# Substitutions in a nanobody designed against a DUF4905 protein

The target was a DUF4905 domain-containing protein from Mucilaginibacter.

Target sequence: MLILAPHITHKFNGDIWRLDIDEITSTLVLEIRNEKDKMVSFAAVSLPNGLLNFEGYTTPVRWLTGMETAFDGVLLLHHYQSASGPAHKGIIALNVATAGVLWSNYSLAFDHLTINGPVAYNTQMLPKKLSLLNIKTGEVMRPFNAADDGELLKNIKVPRMLSPSQYHGELPTQPYGSMIHYYEHNNFRIVSLHTQDAGVLNQRLYIIKGEDVIYEDLLNAGIQKLQPEAFVLHKNWLICLKNKNELLVFSL

Starting nanobody, numbered sequentially along the chain: EVQLVESGGGLVQPGGSLRLSCAASGFTSSINTMAWYRQAPGKGRELVAGINIGGSTSYADSVKGRFTISRDNAKNTLYLQMNSLRPEDTAVYYCAADKKVRFFLGYLWDYWGQGTLVTVSS

A model of the two together, with the target as the first chain:
Amino acid sequence: MLILAPHITHKFNGDIWRLDIDEITSTLVLEIRNEKDKMVSFAAVSLPNGLLNFEGYTTPVRWLTGMETAFDGVLLLHHYQSASGPAHKGIIALNVATAGVLWSNYSLAFDHLTINGPVAYNTQMLPKKLSLLNIKTGEVMRPFNAADDGELLKNIKVPRMLSPSQYHGELPTQPYGSMIHYYEHNNFRIVSLHTQDAGVLNQRLYIIKGEDVIYEDLLNAGIQKLQPEAFVLHKNWLICLKNKNELLVFSL
Amino acid sequence: EVQLVESGGGLVQPGGSLRLSCAASGFTSSINTMAWYRQAPGKGRELVAGINIGGSTSYADSVKGRFTISRDNAKNTLYLQMNSLRPEDTAVYYCAADKKVRFFLGYLWDYWGQGTLVTVSS
């Protein structure tokens, strides 16, 4: 019997490739890709209220769009210059609450996010000159200043890998393979591990409070290879992927 | 400034070994996922091996058992130990990285190195 229920559960039309968090608004942003259709879309989820702000935002570029970051109510997107290289170009700024386009500028490229906002440069000008932007309007505020504009470090915790013998206590089931994924948050222990039943690999999630399993789920079934971690933590929010396309979020 | 710089490439005879390194600099936060790709002349760029921040690895079938990916978080360096090299391993090898949480080892990485050439020939 499950004692804990997800705060958020949602299936997307495509696989979740990347996530980021706007820590100012507590908004989870997702990059969703449907490889069959060569489509990318973007979604935003309010962590506190547990509601999907929007999903399915796309651009005419269909596949060669990605997310840069989310900050202070804004999601920044870019285009890739080509399928074969990593170069980003252009900035499209979306309201994370509505998907409304706030501004765009195809002469700029994003460089990095600071505690004071995004840093960008004009791709048509040499030498490269870094400027701090107003994320809401896209206007250059001033030159970037390394002493004042420290890089923003996102508070997203990735589970540790442990051998089963390093786990303190009894695991809920016998793991297949040499490693489990583990994270400890206050009095919660979060474990994902693989099992093999009749030659079929599965990936399972356990949420344990004290000595009690308060949630158990089958995150990936019928898989061919061991999978990387399927969860991360932001503050009290446990963010999990199920079947590549389903988001689960727990309030711990 | 974020940079990925590969080294360790060179000319080697079939059956030989090389160790590639990728030094990552300018990162102030943990790099979530790193990978090696390679591109042979006239071919597309293909995944060789990946490793996430938690230590989980993945390998292309063509290199499994011969190549070993590892990372040293203290030195912020990615490695690829290549043993039992074959002429078909000849390629430019590229380091790739993402800071964002990444659940898929496909293409479209945020950071790439400039590459290091590995030539395997008699």
């Amino acid at each position: 019997m499950l004692i804990l229920a997800p705060h958020i559960t949602h299936k997307f039309n495509g696989d979740i490739w990347r996530l980021d968090i706007d820590e100012i608004t507590s908004t989870l942003v997702l990059e969703i890709r449907n490889e069959k259709d060569k489509m990318v879309s973007f979604a935003a989820v309010s962590l506190p209220n547990g509601l999907l702000n929007f999903e399915g935002y796309t651009t005419p570029v269909r596949w060669l769009t990605g997310m840069e970051t989310a900050f202070d109510g804004v999601l920044l997107l870019h285009h890739y210059q080509s399928a074969s290289g990593p170069a980003h170009k252009g900035i499209i700024a979306l309201n994370v609450a509505t998907a409304g386009v706030l501004w765009s500028n195809y002469s700029l490229a994003f460089d990095h996010l600071t505690i004071n906002g995004p840093v960008a440069y004009n791709t048509q000008m040499l030498p490269k000159k870094l400027s701090l932007l107003n994320i809401k309007t896209g206007e250059v505020m001033r030159p970037f200043n390394a002493a004042d504009d420290g890089e923003l470090l996102k508070n997203i915790k990735v589970p540790r890998m442990l051998s089963p013998s390093q786990y303190h206590g009894e695991l809920p089931t016998q793991p297949y393979g040499s490693m489990i994924h583990y994270y400890e948050h206050n009095n919660f222990r979060i474990v994902s591990l693989h099992t093999q039943d009749a030659g079929v690999l599965n990936q399972r999630l356990y949420i344990i409070k004290g000595e009690d399993v308060i949630y158990e789920d089958l995150l990936n079934a019928g898989i061919q290879k061991l999978q990387p971690e399927a969860f991360v933590l932001h503050k009290n929010w446990l963010i999990c992927l199920k079947n590549k396309n389903e988001l689960l979020v727990f309030s711990l | 400034e974020v940079q990925l710089v590969e080294s360790g490439g060179g000319l080697v005879q079939p059956g030989g070994s090389l160790r590639l390194s990728c030094a990552a600099s300018g990162f102030t936060s943990s790099i979530n996922t790193m990978a090696w790709y390679r591109q042979a002349p006239g071919k597309g760029r293909e995944l060789v091996a990946g490793i996430n921040i938690g230590g989980s690895t993945s390998y292309a079938d063509s290199v499994k058992g011969r190549f070993t990916i590892s990372r040293d978080n203290a030195k912020n360096t990615l490695y690829l130990q290549m043993n039992s090299l074959r002429p078909e391993d000849t390629a430019v090898y590229y380091c790739a990285a993402d800071k964002k949480v990444r659940f898929f080892l496909g293409y479209l990485w945020d950071y790439w190195g400039q590459g290091t050439l590995v030539t395997v020939s008699s």

Every structure and binding outcome described here was computed rather than measured.

## F104I

Predicted affinity for the target improved after F104I. In the binder's CDR3 loop, Phe104 had rested against target Trp17, and the smaller, branched isoleucine kept that hydrophobic contact. The gains appeared in CDR1, where the backbone of Thr28 formed a hydrogen bond to target Glu151 and Ser29 settled against target Leu153. Isoleucine may have let the binder seat itself differently, although the local contact did not reveal why. This mutant became the running best.

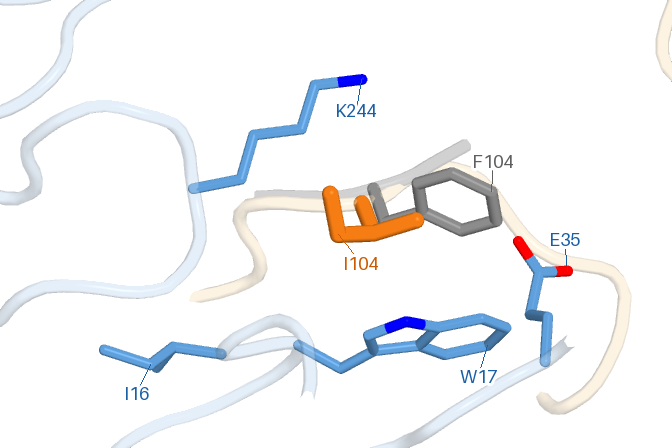
F104I beside target Ile16, Trp17 and Lys244, with the old side chain gray, the new one orange and target residues blue. Here and below, any dashes link polar atoms that lie close in one sampled model; the text goes by what most predictions agree on, which may be fewer bonds.

## V101I

Swapping in V101I was predicted to leave an about equally good binder. Val101 in CDR3 formed a main-chain hydrogen bond with target Leu19 and lay against target Leu19, Ile156 and Val232. Isoleucine preserved all but the Val232 contact. Elsewhere, binder Lys100 gained a salt bridge to target Glu68, while binder Thr28 lost its hydrogen bond. The hydrophobic patch apparently tolerated an extra carbon without rewarding it, and valine stayed.

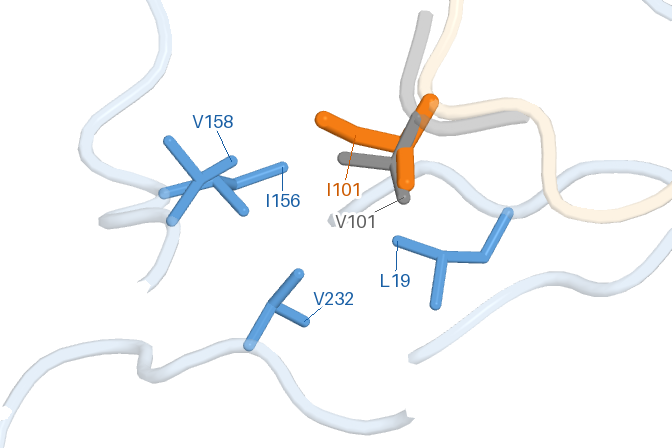
V101I with target Leu19, Ile156, Val158 and Val232.

## G54R

In silico, the affinity of the G54R mutant declined relative to the running best. Gly54 in CDR2 had only grazed the target stretch from Val158 to Met161. Arginine made contact with Val158, but neighbouring binder Ile53 lost its own hold on that residue, and the recent CDR1 gains disappeared. A long side chain where there had been none probably displaced the binder. Glycine was retained.

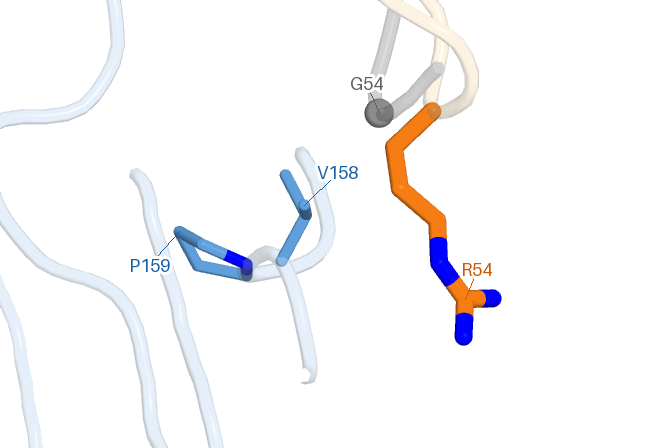
G54R with target Val158 and Pro159.

## D110L

With D110L, modelled binding worsened greatly. Asp110 in CDR3 had lain against target His88, whereas the leucine mutant could not be placed reliably on the target. Leucine branches much as aspartate does but has no charge or side-chain hydrogen bonding, which suggested that the site needed the carboxylate. The substitution was discarded.

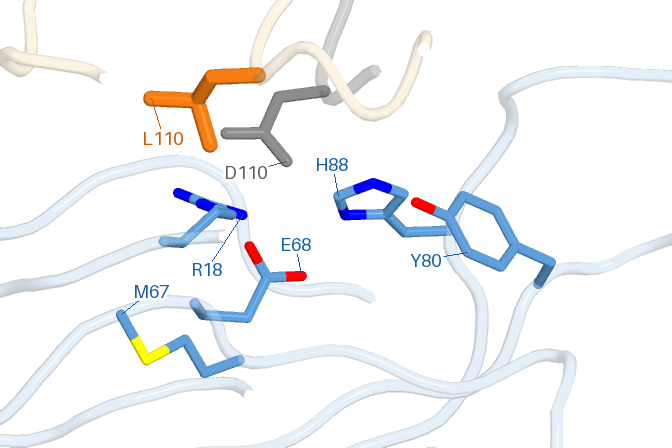
D110L with target Arg18, Glu68, Tyr80 and His88.

## K100Y

The K100Y mutant's predicted grip on the target was far looser than before. Lys100 in CDR3 had run alongside target Arg18 and Met67 and hydrogen-bonded to the Met67 backbone. With tyrosine, no trustworthy complex emerged. A rigid ring was probably a poor replacement for a slender, flexible chain ending in a hydrogen-bond donor, and lysine stayed.

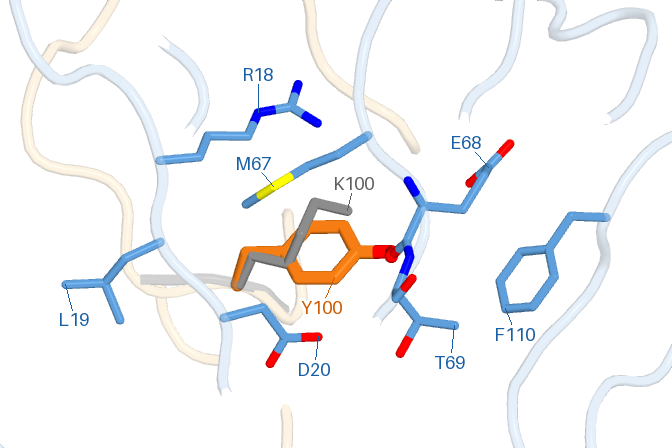
K100Y with target Arg18, Asp20, Met67 and Glu68.

## F103G

Computed engagement of the target waned sharply with F103G. Phe103 in CDR3 had paired its backbone with that of target Trp17, a strand residue, while its ring pressed on target Leu19 and Leu241. The glycine mutant had no dependable binding geometry. Glycine removed the hydrophobic surface and probably also loosened the backbone needed for pairing. It was not carried forward.

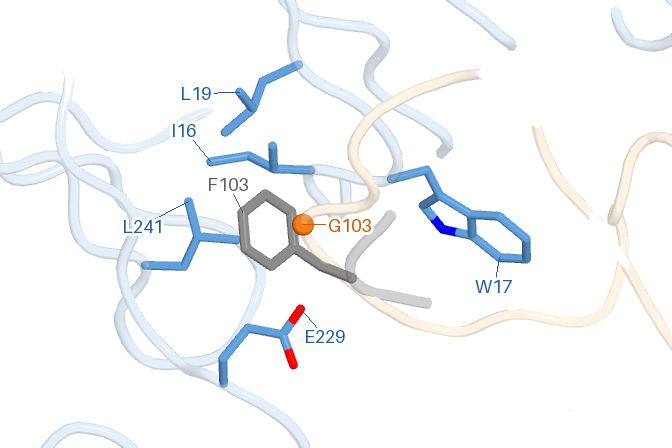
F103G with target Trp17, Leu19 and Leu241.

## V101D+L108E

Predicted affinity was greatly reduced after V101D+L108E. Both CDR3 positions had faced largely nonpolar surfaces: Val101 met target Leu19, Ile156 and Val232, and Leu108 met target Trp63 and Tyr80. The mutant's position on the target was uncertain. Burying carboxylates on such surfaces would be expected to cost hydration with little return, but neither substitution could be blamed individually. Both were dropped.

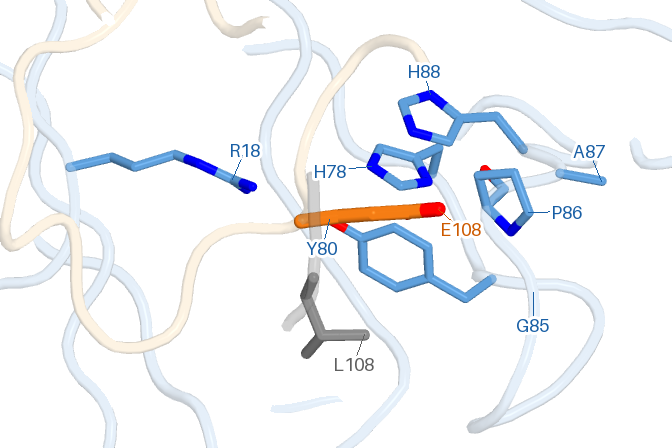
L108E, with the mutant laid onto the earlier design's pose, near target Arg18, Tyr80 and His88.

## F103D+L108W

Introducing F103D+L108W was predicted to make a much weaker binder. No credible arrangement replaced the contacts of binder Phe103 with the target's leucines, or of binder Leu108 with target Trp63 and Tyr80. Given the glycine result, losing the ring at position 103 could have sufficed, so the effect of tryptophan at 108 remained unknown. The running best stood.

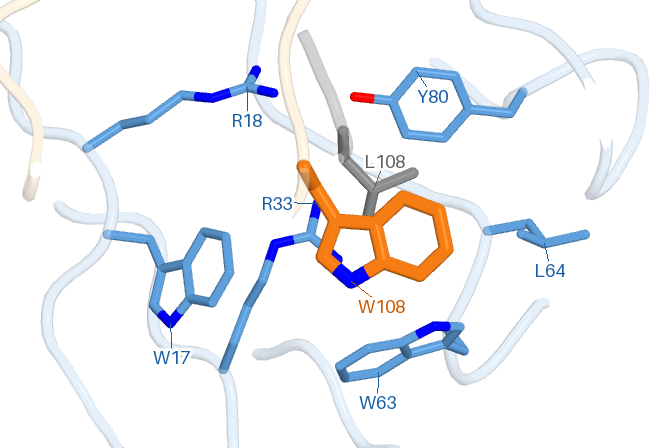
L108W with target Arg33, Trp63, Leu64 and Tyr80.

## S56L

In silico, the S56L mutant's affinity fell far below that of the running best. Ser56 in CDR2 had hydrogen-bonded to target His181 and Glu229 and touched target Pro228. Leucine spread across target His181, Leu226, Gln227 and Pro228 but gave up the hydrogen bonds, and CDR1 lost contacts with target Glu151 and Leu153. Broader packing apparently could not compensate for a small, well-placed hydroxyl. Serine was kept.

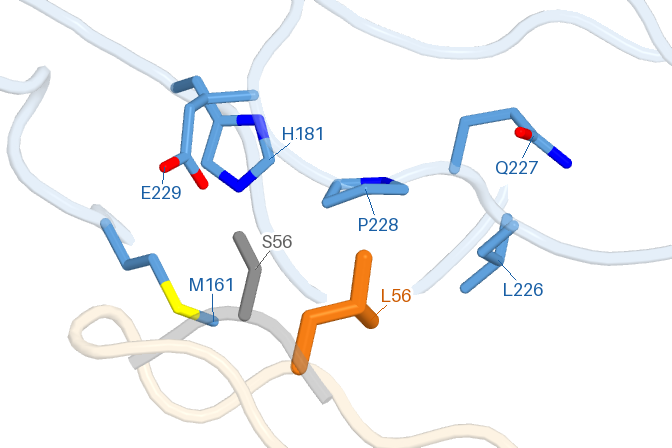
S56L with target His181, Leu226, Pro228 and Glu229.

## V101T+D110A

For V101T+D110A, the computed consequence was much poorer binding, and the complex could not be modelled with confidence. Threonine kept the shape of binder Val101 but brought a hydroxyl to the position facing target Leu19, Ile156 and Val232. Alanine removed the carboxylate of binder Asp110 beside target His88. The result agreed with D110L, although either substitution might have been responsible. Neither was adopted.

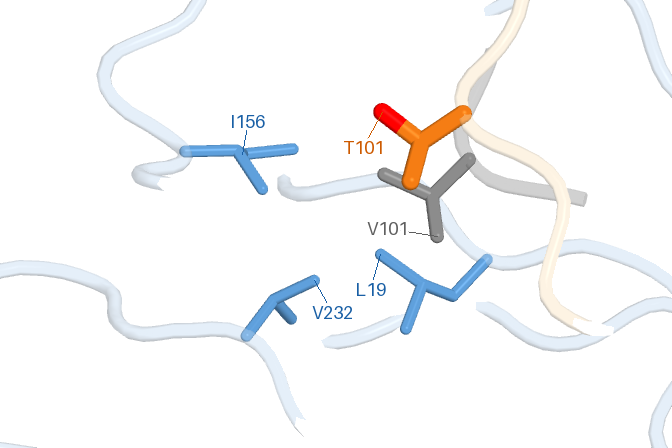
V101T with target Leu19, Ile156 and Val232.

## L108F

The L108F mutant's modelled grip was far tighter than before. Leu108 in CDR3 had contacted target Trp63 and Tyr80, and phenylalanine kept both while also reaching target Arg33 and Leu64. A broad, flat ring plausibly filled this aromatic site better, and such rings can also interact favorably with arginine.

Binder Phe103 additionally met target Val232. Against these gains, the backbone hydrogen bond from position 108 to target Arg18 was lost, as were the binder's Thr28 hydrogen bond and the contacts of its Ser29 and Ser56 with target Leu153 and Pro228, respectively. Those interactions therefore seemed dispensable. This mutant, which also carried F104I, became the running best.

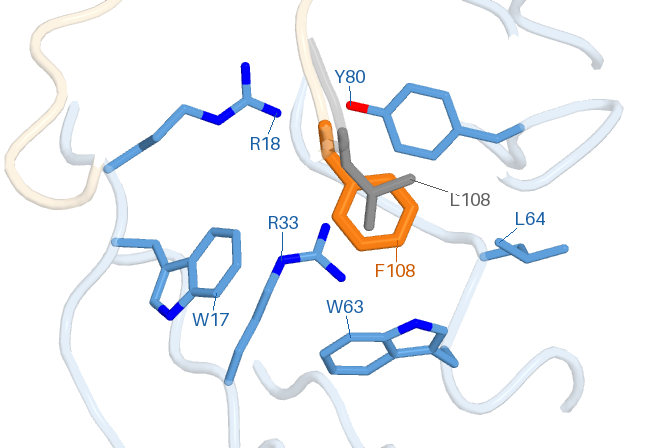
L108F with target Arg33, Trp63, Leu64 and Tyr80.

## S29K+F103W

Predicted engagement of the target intensified with S29K+F103W. In CDR3, Trp103 retained the backbone pairing with target Trp17 and the packing against target Leu19 and Leu241. It gave up target Val232 but extended to Ile16, Ile239 and Cys240. In CDR1, Lys29 kept only the backbone hydrogen bond to target Glu151, losing serine's other contacts with that residue.

Elsewhere, the backbones of binder Glu1 and Ser30 gained hydrogen bonds to target Asp111 and Glu151, respectively, and binder Ser56 met target Met161. Fuller hydrophobic packing by the indole was a reasonable explanation, but neither substitution was tested alone. Both entered the running best.

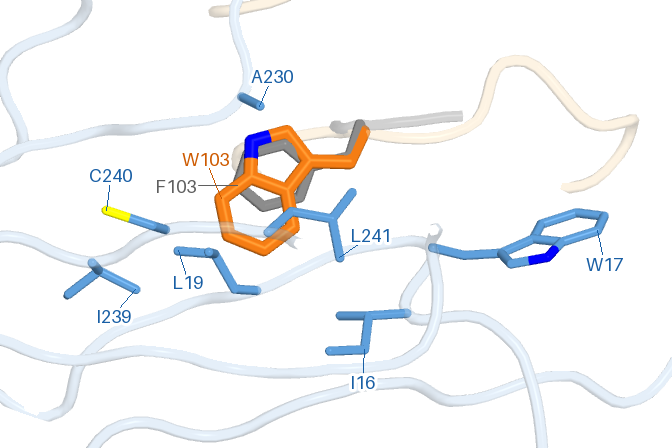
F103W with target Ile16, Trp17, Leu19, Ile239, Cys240 and Leu241.

## K99R

Computed affinity after K99R was essentially unchanged. Lysine and arginine at this CDR3 position each formed a salt bridge with target Glu151, and an added contact between binder Lys29 and that glutamate brought no evident benefit. Either positive group appeared to serve, and the running best kept lysine.

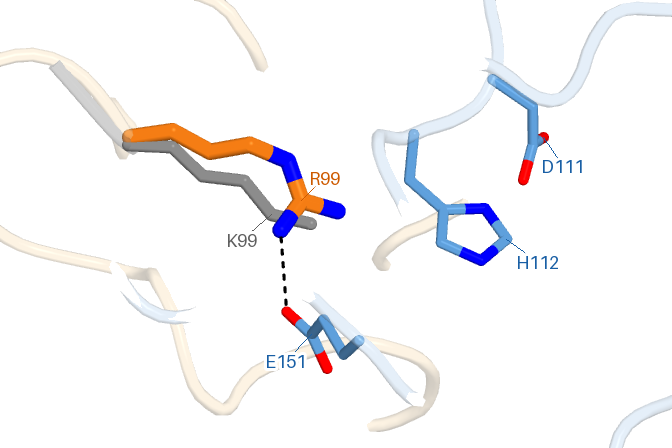
K99R with target Asp111, His112 and Glu151.

## S56K+Y107R

Swapping in S56K+Y107R left a far weaker binder in the predictions, with no reliable placement on the target. Binder Ser56 had hydrogen-bonded to target His181 and Glu229. Tyr107 in CDR3 had lain on target loop residues Ala83 and Ser84, with a hydrogen bond to the Ser84 backbone. Long, positively charged chains may have disrupted either fit, and their effects could not be separated. Both were set aside.

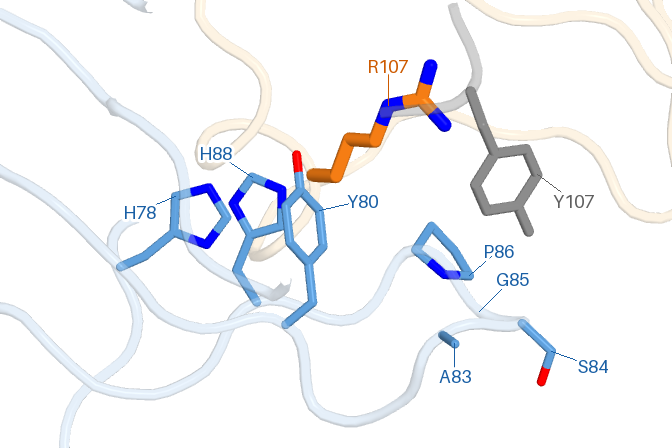
Y107R, with the mutant laid onto the earlier design's pose, near target Tyr80, Ala83 and Ser84.

## W103V

In silico, the W103V mutant's affinity declined steeply relative to the running best. Valine preserved the backbone bond to target Trp17 and touched target Ile16, Trp17 and Leu241, but no longer reached Leu19, Ile239 or Cys240. Binder Val101 and Tyr107 also lost packing against target Val232 and Ser84, respectively. Hydrophobicity and backbone pairing thus seemed insufficient without a large side chain. Tryptophan stayed.

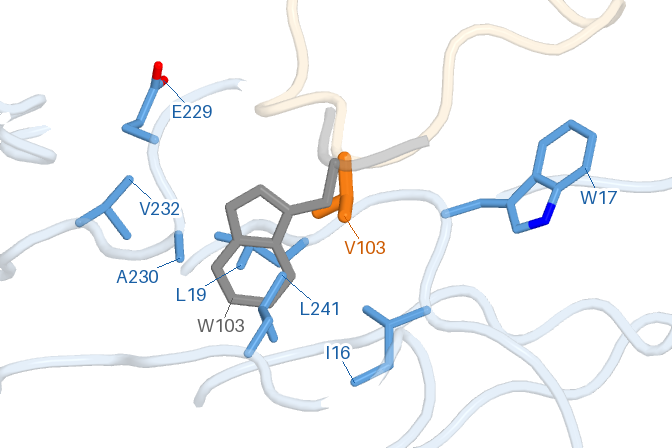
W103V with target Ile16, Trp17, Leu19 and Leu241.

## Y59F

With Y59F, predicted binding held about level. Tyr59 in CDR2 only brushed target Lys225, and phenylalanine did the same. The hydroxyl apparently contributed little at this peripheral position, and the running best was unchanged.

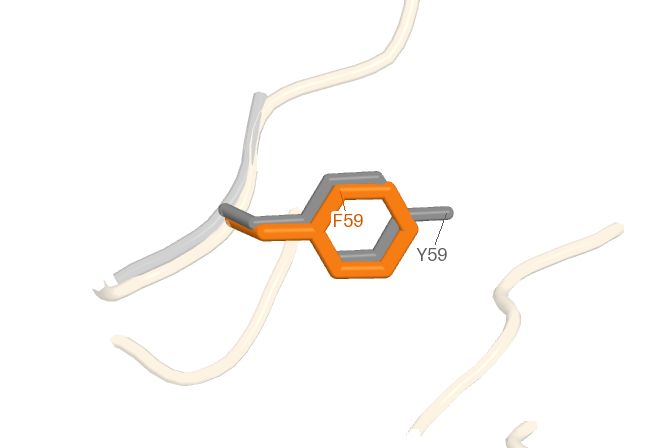
Y59F, with no target residue close enough to be drawn.

## The design carrying S29K+F103W+F104I+L108F

The best design overall combined S29K+F103W+F104I+L108F. Its predicted binding was far better than that of the starting nanobody, and its interface was modelled with confidence.

Final sequence: EVQLVESGGGLVQPGGSLRLSCAASGFTKSINTMAWYRQAPGKGRELVAGINIGGSTSYADSVKGRFTISRDNAKNTLYLQMNSLRPEDTAVYYCAADKKVRWILGYFWDYWGQGTLVTVSS

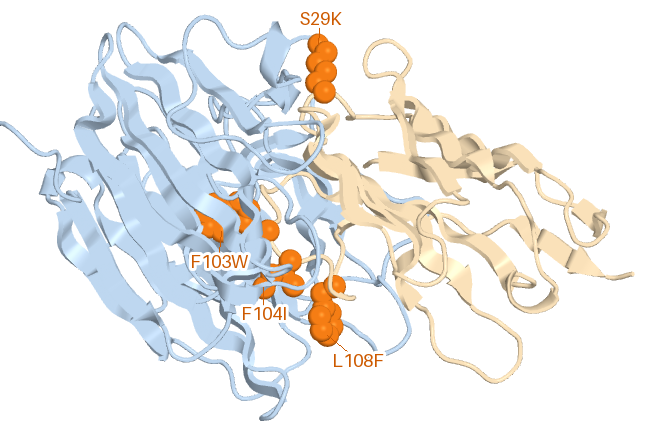
The whole final complex, with the target pale blue, the binder pale orange and the side chains that differ from the start as orange spheres.

## What the predictions favored

The predictions favored an interface carried mainly by CDR3, with its backbone paired to target Trp17 and Leu19 and its hydrophobic side chains sized to their sites. Binder position 103 called for a large aromatic residue, with tryptophan in the best design. Position 108 preferred phenylalanine to leucine against target Trp63 and Tyr80, whereas 104 preferred isoleucine to phenylalanine, and 101 accepted valine or isoleucine.

Around this core, the favored binder kept Ser56 for hydrogen bonds to target His181 and Glu229, a positive residue at 99 opposite target Glu151, and Lys100 reaching the backbone of target Met67. It also kept Asp110, which formed a salt bridge with target Arg18 in the final model.

The predictions argued against shrinking binder residue 103, replacing Ser56 or Asp110 with leucine, and placing arginine at 54 or tyrosine at 100. Polar or charged replacements at 101, 107 and 108 also looked unfavorable, though they were tested only in pairs. Added bulk was favored where it extended hydrophobic packing, and disfavored where it displaced a well-placed polar group.